The binder, a nanobody, covered a helical surface of an archaeal prefoldin beta subunit. Much of this surface was polar or charged, with glutamate, aspartate, lysine, arginine and amide side chains interspersed among a few leucine, isoleucine and methionine residues. Nothing here was measured in the laboratory: every structure and every effect on binding is a computational prediction.

Target sequence: MAHMEKDTEDKLSQLQLVEQNLQSFLLQKQNLQMQLMEVESALTEIDKTENAYRIIGSLMVAARKDELKKELKSKQEMLNMRINSVEKQEDKLREKASKMQSEVLEQMKGK

Starting nanobody: EVQLVESGGGLVQAGGSLRLSCAASGFSVRLNRMYWYRQAPGKQRVVVASILTGGATDYSNSVKGRFTISRDNAKNTVYLQMNSLKPEDTAVYYCARRDDRGIFPVFHWGQGTQVTVSS

Predicted starting complex, target first:
Amino acid sequence: MAHMEKDTEDKLSQLQLVEQNLQSFLLQKQNLQMQLMEVESALTEIDKTENAYRIIGSLMVAARKDELKKELKSKQEMLNMRINSVEKQEDKLREKASKMQSEVLEQMKGK
Amino acid sequence: EVQLVESGGGLVQAGGSLRLSCAASGFSVRLNRMYWYRQAPGKQRVVVASILTGGATDYSNSVKGRFTISRDNAKNTVYLQMNSLKPEDTAVYYCARRDDRGIFPVFHWGQGTQVTVSS
């Protein structure tokens, strides 16, 4: 540590924060993927049944099959968009981390 | 065990088309970011196209408008449709799965399929 520059110490601390932020995004993405799988399963099953139902609180209510499919497809699109957005944010953080790691390695290699 | 098997490569004349396939096993293509890379003789492996978990696609500038990445989640397969092929597209094409566990992604590669475009 006595031979390490302040700038290098700051970059190592930022890398730790980036790792923490990436873990948060990974958990968010896992949650979105679970919701997406449920929606896609419902879309598959709705084509196999004559009747469709919706749960409102503790009640099972008859629903129009075509309208329920439209709502499920809209939710599927929204979930896909959110997952794509999370992955783009992960990429930005990983690019930042890659640059910081390369700079730290060059600083240590030079000294 | 993760495995990726590319197929569909071959010899084609300039201006022609090919469709590459990547059959995946050991994971779901629907839940993973998938890529096509290529490696021309004597050069480094470079990205050609990608498809995000949510289905958004991206392409290198050299192939935009000519190549299309797609997937069939039911067949667990990723495709690369290559149109208007040029001799500069000659390369080994690799399918890749991106594993995002941790700060730096790890890629799992297939063995590749050769594409040769003659003038």

Residues are numbered sequentially along each chain, without an antibody numbering scheme. In the binder's CDR1, R30, L31 and R33 met target E40, M37 and the E87/D91 pair, respectively. CDR2 residues 52 to 56 lay along target I83, N84, E87 and K88. CDR3 gathered around target R94 and reached out to E19, L22, K29, D91 and Q101. Each mutant was compared with its parent, the best design up to that point.

The first swap was G to T at position 55 in CDR2, and under it interaction with the target was predicted to be disfavoured. Threonine kept the backbone hydrogen bond to target N84 and added contact with N80, but binder L52 and T53 lost their packing against the helix. A side chain here may have shifted the rest of the loop.

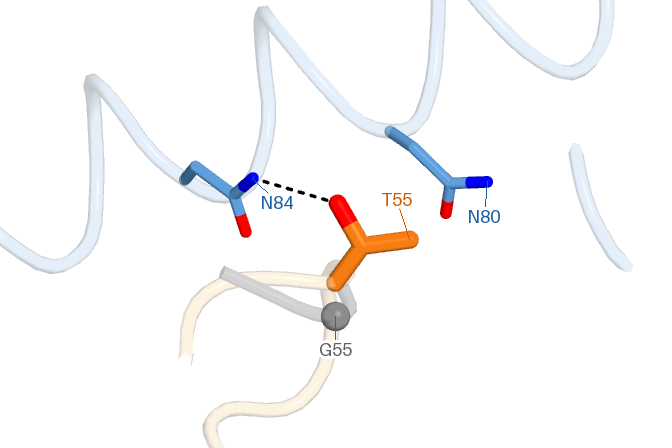
G to T at position 55 is shown near target N80 and N84, with the old residue in gray, the new side chain in orange and target residues in blue. Each close-up shows one of several predicted models, with close polar atoms joined by dashes; the discussion ignores those that don't recur across predictions.

Consider T to I at position 53. Relative to the parent, predicted affinity was about unchanged. Isoleucine gave up the side-chain hydrogen bond to target E87 but kept the backbone one, and it rested against both I83 and E87. That packing, with new polar contacts from binder R30 and R33, may have offset both the missing hydroxyl and the packing that binder L52 lost.

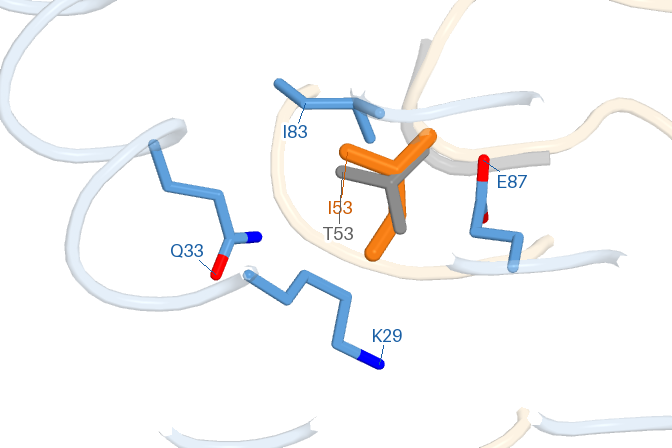
T to I at position 53, with target K29, Q33, I83 and E87.

The mutant combining D to T at position 100 with I to Y at position 103 was expected to bind far more weakly than the parent. In CDR3, D100 had formed salt bridges with target K29 and R94, while I103 had leaned on E19 and L22. The mutant could not be placed reliably on the target, so its contacts offered no way to divide the blame.

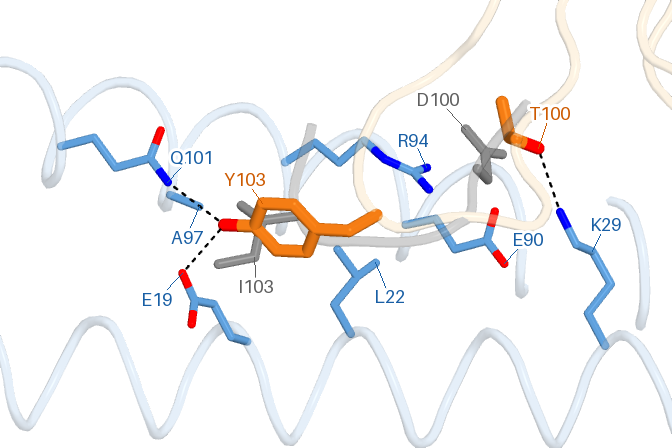
D to T at position 100 and I to Y at position 103, with target E19, L22, K29 and R94.

With L to H at position 31 and R to N at position 33, the modelled interaction was strongly disfavoured. The parent's L31 had covered target M37, and R33 had lain against E87 while pairing with D91. No dependable binding geometry emerged. A short, neutral asparagine cannot replace that salt bridge, which is one plausible cause, although the swaps were not separated here.

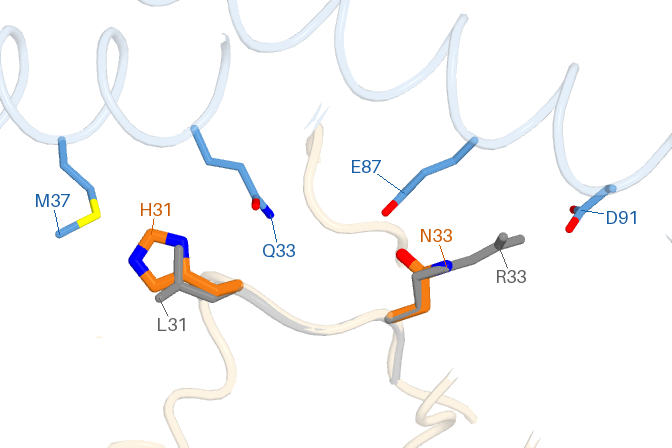
L to H at position 31 and R to N at position 33, laid onto the parent's pose beside target Q33, M37, E87 and D91.

Take T to R at position 53 together with F to I at position 104. Computed affinity was neither appreciably raised nor lowered. Arginine retained contact with target I83 and formed a salt bridge with E87, though it approached the like-charged K29. Isoleucine found no stable contact where phenylalanine had touched target Q101. Gains and losses may have cancelled, and the parent was kept.

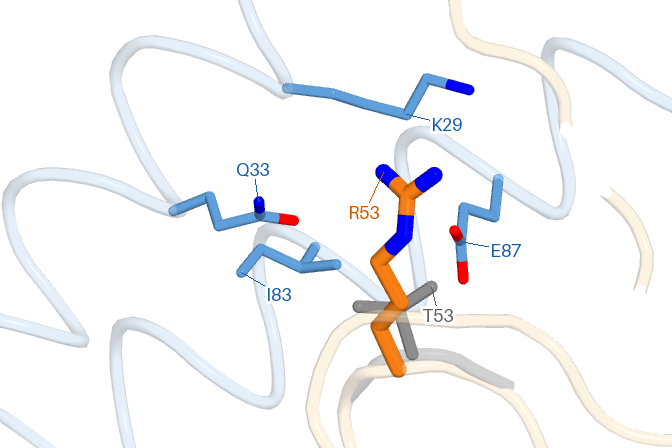
T to R at position 53, with target K29, Q33, I83 and E87.

The mutant with G to L at position 55 was predicted to bind more weakly than the parent. Leucine only grazed target N80 and N84, and the backbone hydrogen bond to N84 disappeared, as did the packing of binder L31 against target M37. Since threonine had also fared poorly, this turn probably benefited from the small size or backbone freedom of glycine.

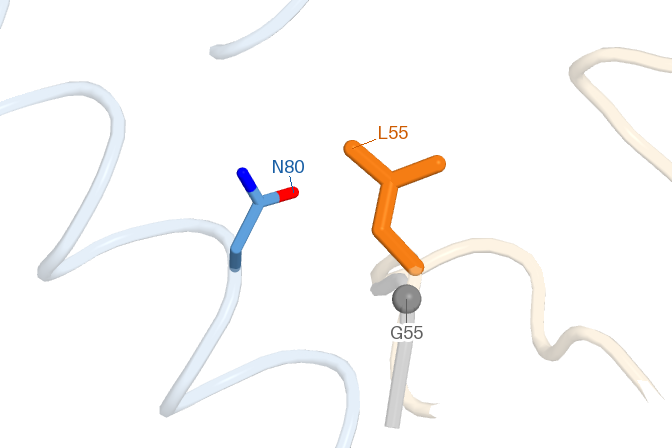
G to L at position 55, with target N80.

Under the neighbouring swap, G to T at position 54, binding was computed to be heavily disfavoured. This glycine had also hydrogen-bonded to target N84 through its backbone, and without it the binder's placement became uncertain. A branched side chain may not have fitted where the loop ran so close to the helix.

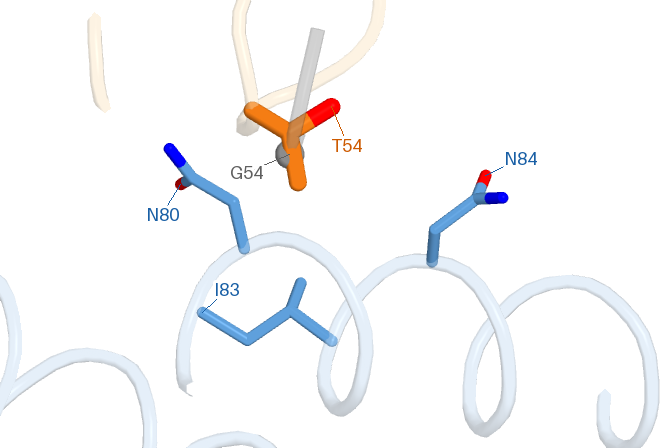
G to T at position 54, with target N80, I83 and N84.

Consider R to E at position 98 with D to S at position 100. Predicted affinity was raised, and this mutant became the parent. Both old residues had made salt bridges, R98 with target D91 and D100 with K29 and R94, but each also sat near a like charge: target R94 and E90, respectively. The new E98 lightly touched R94, and the neutral S100 hydrogen-bonded to K29. Relief of repulsion may have outweighed the lost bridges on this patch of mixed charge, though neither swap could be credited alone.

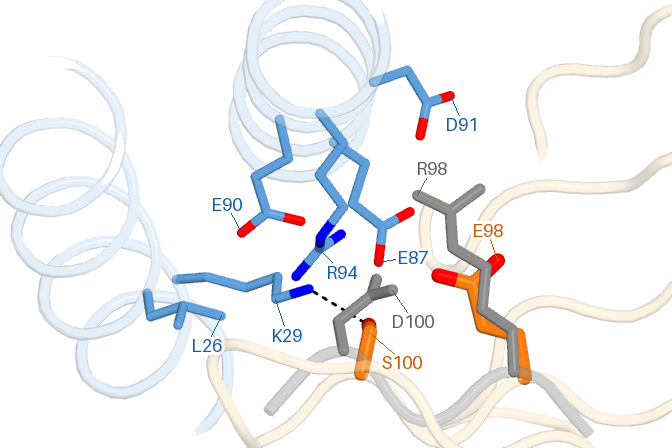
R to E at position 98 and D to S at position 100, with target K29, E90, D91 and R94.

A mutant carrying R to Y at position 33 and T to H at position 53 was expected to bind much more weakly than this new parent. Both original side chains had contacted target E87, and R33 had also paired with D91. The model gave no trustworthy arrangement for the complex. The two rings may have crowded E87, or the lost positive charge may have mattered.

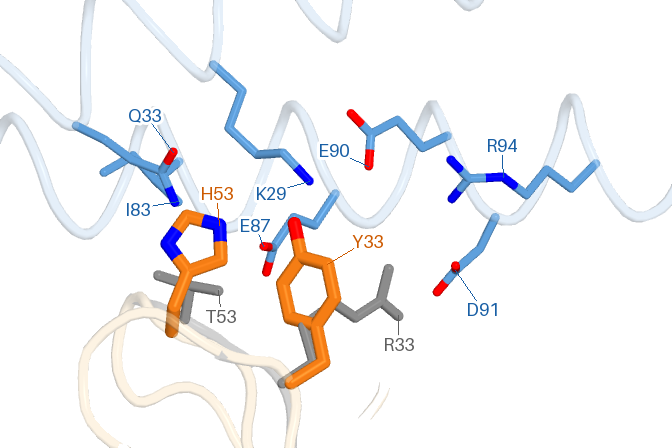
R to Y at position 33 and T to H at position 53, laid onto the parent's pose beside target I83, E87, D91 and R94.

With S to N at position 100, interaction with the target was predicted to be disfavoured. Serine's hydrogen bond to target K29 gave way to glancing contacts with K29, E90 and R94. The larger amide apparently lacked the geometry to replace the bond made by the small hydroxyl side chain.

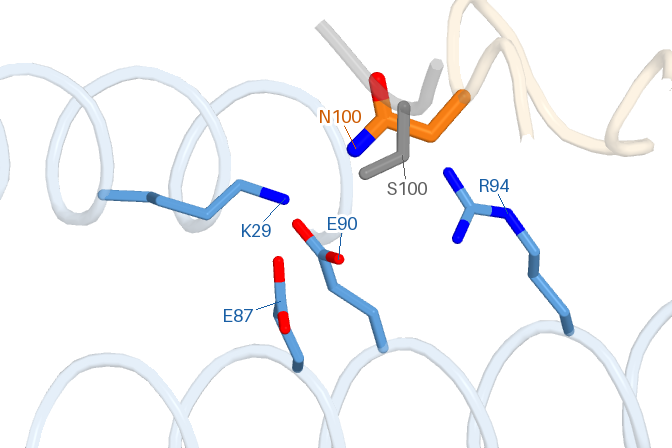
S to N at position 100, with target K29, E87, E90 and R94.

Now take R to K at position 33. Relative to the parent, computed affinity was lowered. Lysine, like arginine, lay against target E87, paired with D91 and sat near R94, so the contacts did not explain the difference. Arginine's broad guanidinium group may simply have engaged the acidic residues better.

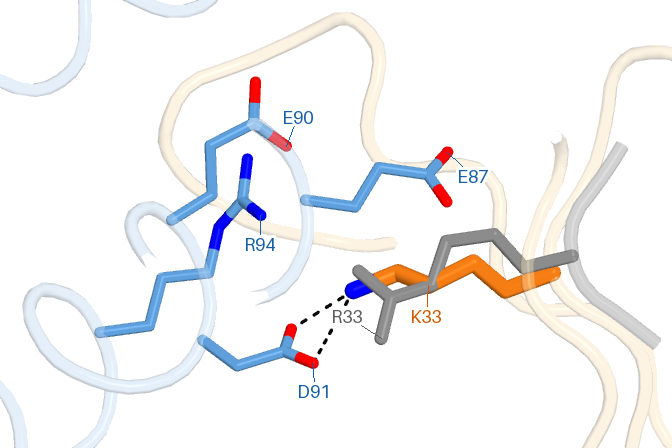
R to K at position 33, with target E87, E90, D91 and R94.

The mutant with L to E at position 52 and I to V at position 103 was predicted to show far weaker binding. In the parent, L52 had rested on target N84 and K88, and I103 on Q23. No reliable complex was obtained. Glutamate may have been repelled by nearby target E87 and D91, and valine had less reach, but their effects could not be separated.

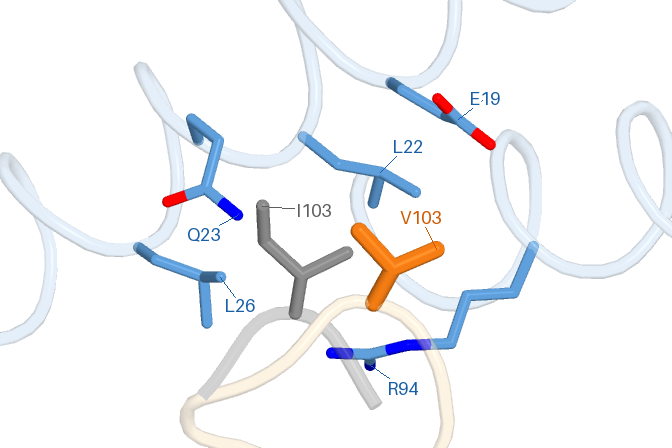
I to V at position 103, with target E19, L22, Q23, L26 and R94.

Under L to H at position 31 and I to M at position 103, the modelled interaction was essentially unaffected, and the parent stayed. Histidine covered target M37 as leucine had. Methionine kept the contact with target Q23 and the backbone hydrogen bond to R94 while extending to E19 and L22. Tolerance of histidine here suggested that losing R33 had been the greater problem in the earlier CDR1 double mutant.

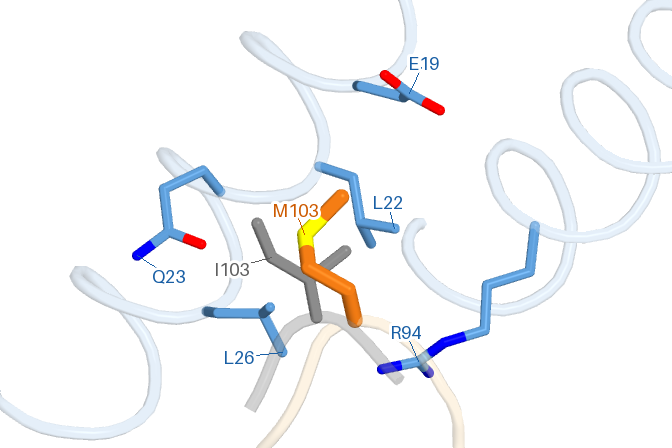
I to M at position 103, with target E19, L22, Q23, L26 and R94.

Consider L to I at position 52 with T to I at position 53. Predicted affinity was sharply lowered. Position 52 traded contact with target K88 for E87, while position 53 lost its side-chain hydrogen bond to E87 and packed against K29, I83 and E87. Isoleucine at 53 alone had been tolerated in the starting design, so suspicion fell on the branching at 52 or on the combination, although the parent also differed.

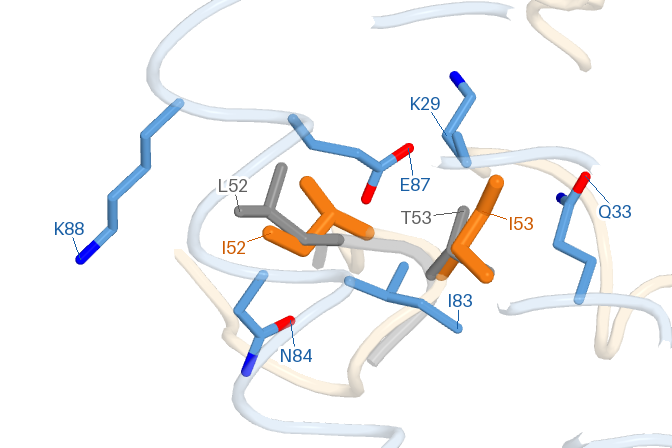
L to I at position 52 and T to I at position 53, with target K29, I83, N84, E87 and K88.

The mutant with R to K at position 30 was expected to bind more weakly than the parent. Lysine preserved the salt bridge with target E40 but lost arginine's packing against L36 and its hydrogen bond to N80. Charge alone seemed insufficient at a position where arginine could touch both helices.

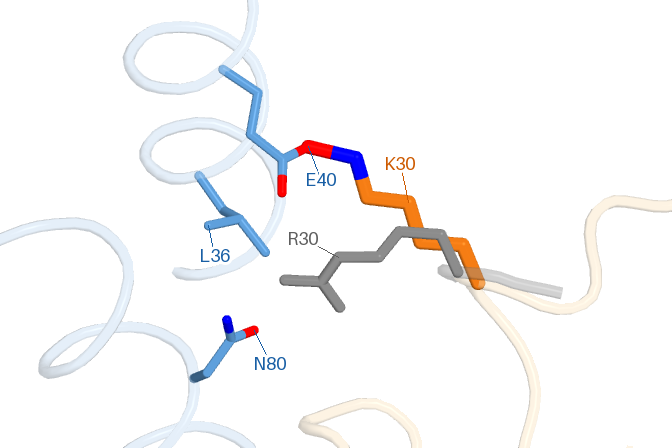
R to K at position 30, with target L36, E40 and N80.

With T to V at position 53 and A to G at position 56, interaction was computed to be strongly disfavoured. Valine kept contact with target I83 but had no hydroxyl for E87, and glycine replaced alanine's packing against N84 with a backbone hydrogen bond. Binder L52 also shifted from target N84 and K88 to E87. Removing a hydroxyl and a methyl group together may have loosened the loop's fit.

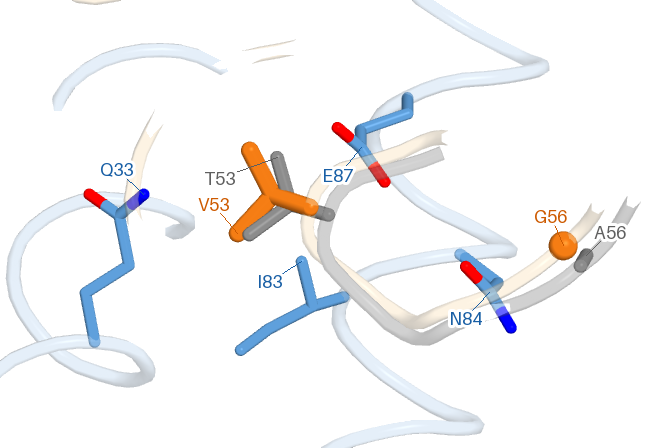
T to V at position 53 and A to G at position 56, with target Q33, I83, N84 and E87.

Take L to Y at position 52. Predicted affinity was raised, and the swap was carried into a new parent. Tyrosine retained leucine's contacts with target N84 and K88, added packing against E87 and hydrogen-bonded to D91. Its ring probably suited the exposed side chains of the helix while carrying a hydroxyl to an acid beyond leucine's reach. Binder L31 also gained a backbone hydrogen bond to target Q33.

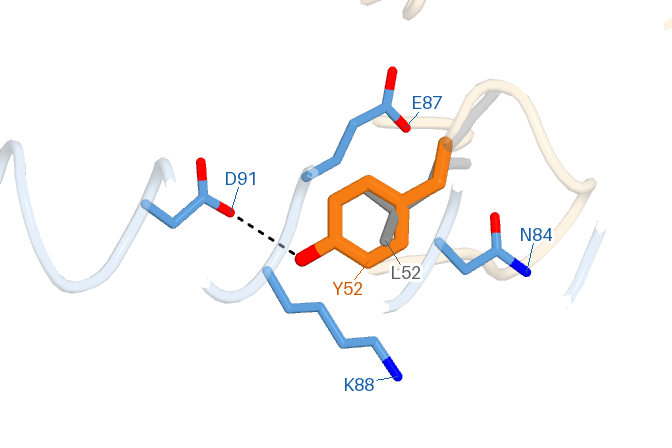
L to Y at position 52, with target N84, E87, K88 and D91.

The mutant with Y to E at position 52 and G to T at position 54 was expected to bind far more weakly than that parent. It removed the ring and hydroxyl that had engaged target E87 and D91, along with a glycine bonded to N84, and it could not be positioned with confidence. Threonine at 54 had been very damaging alone, so the glutamate's share remained unknown.

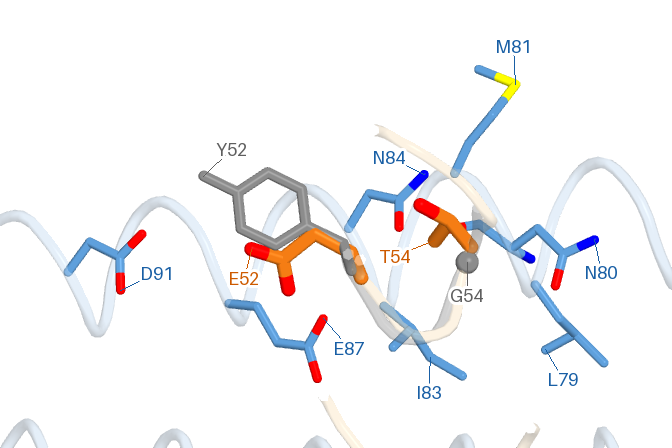
Y to E at position 52 and G to T at position 54, laid onto the parent's pose beside target N80, I83, N84, E87 and D91.

The best design overall carried L to Y at position 52, R to E at position 98 and D to S at position 100. It was predicted to bind far better than the starting nanobody, with moderate confidence in the modelled interface.

Final nanobody: EVQLVESGGGLVQAGGSLRLSCAASGFSVRLNRMYWYRQAPGKQRVVVASIYTGGATDYSNSVKGRFTISRDNAKNTVYLQMNSLKPEDTAVYYCAREDSRGIFPVFHWGQGTQVTVSS

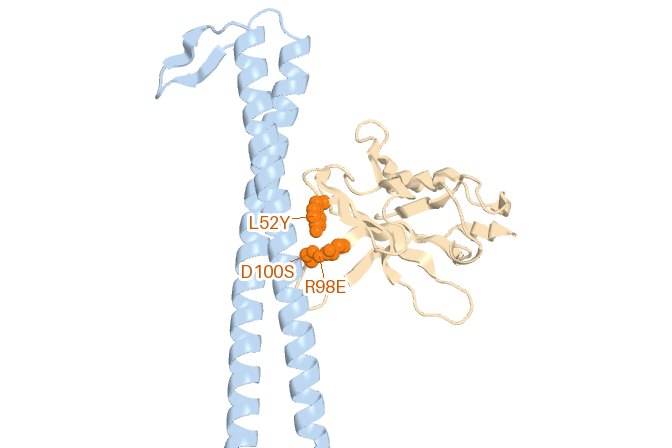
The whole final complex, with the target in pale blue, the binder in pale orange and the side chains that differ from the start as orange spheres.

The predictions favoured a binder whose CDR2 fitted closely along the target helix from I83 to D91. That meant tyrosine at 52 for packing and a hydrogen bond, glycines at 54 and 55 for backbone bonds to target N84, and retention of T53 and A56. Position 53 accepted isoleucine or arginine in some settings, but without gain. In CDR1, arginine was preferred to lysine at both 30 and 33, facing target E40 and D91, while position 31 could cover M37 with leucine or histidine.

In CDR3, the predictions favoured glutamate at 98, which paired with target R94 in the final model, together with a small, neutral serine at 100, although that serine was no longer a steady contact. Isoleucine or methionine at 103 suited the patch around target E19 and L22. The changes to avoid were adding side chains at 54 or 55, replacing either CDR1 arginine, placing isoleucines at both 52 and 53, and building CDR3 salt bridges that also brought like charges together.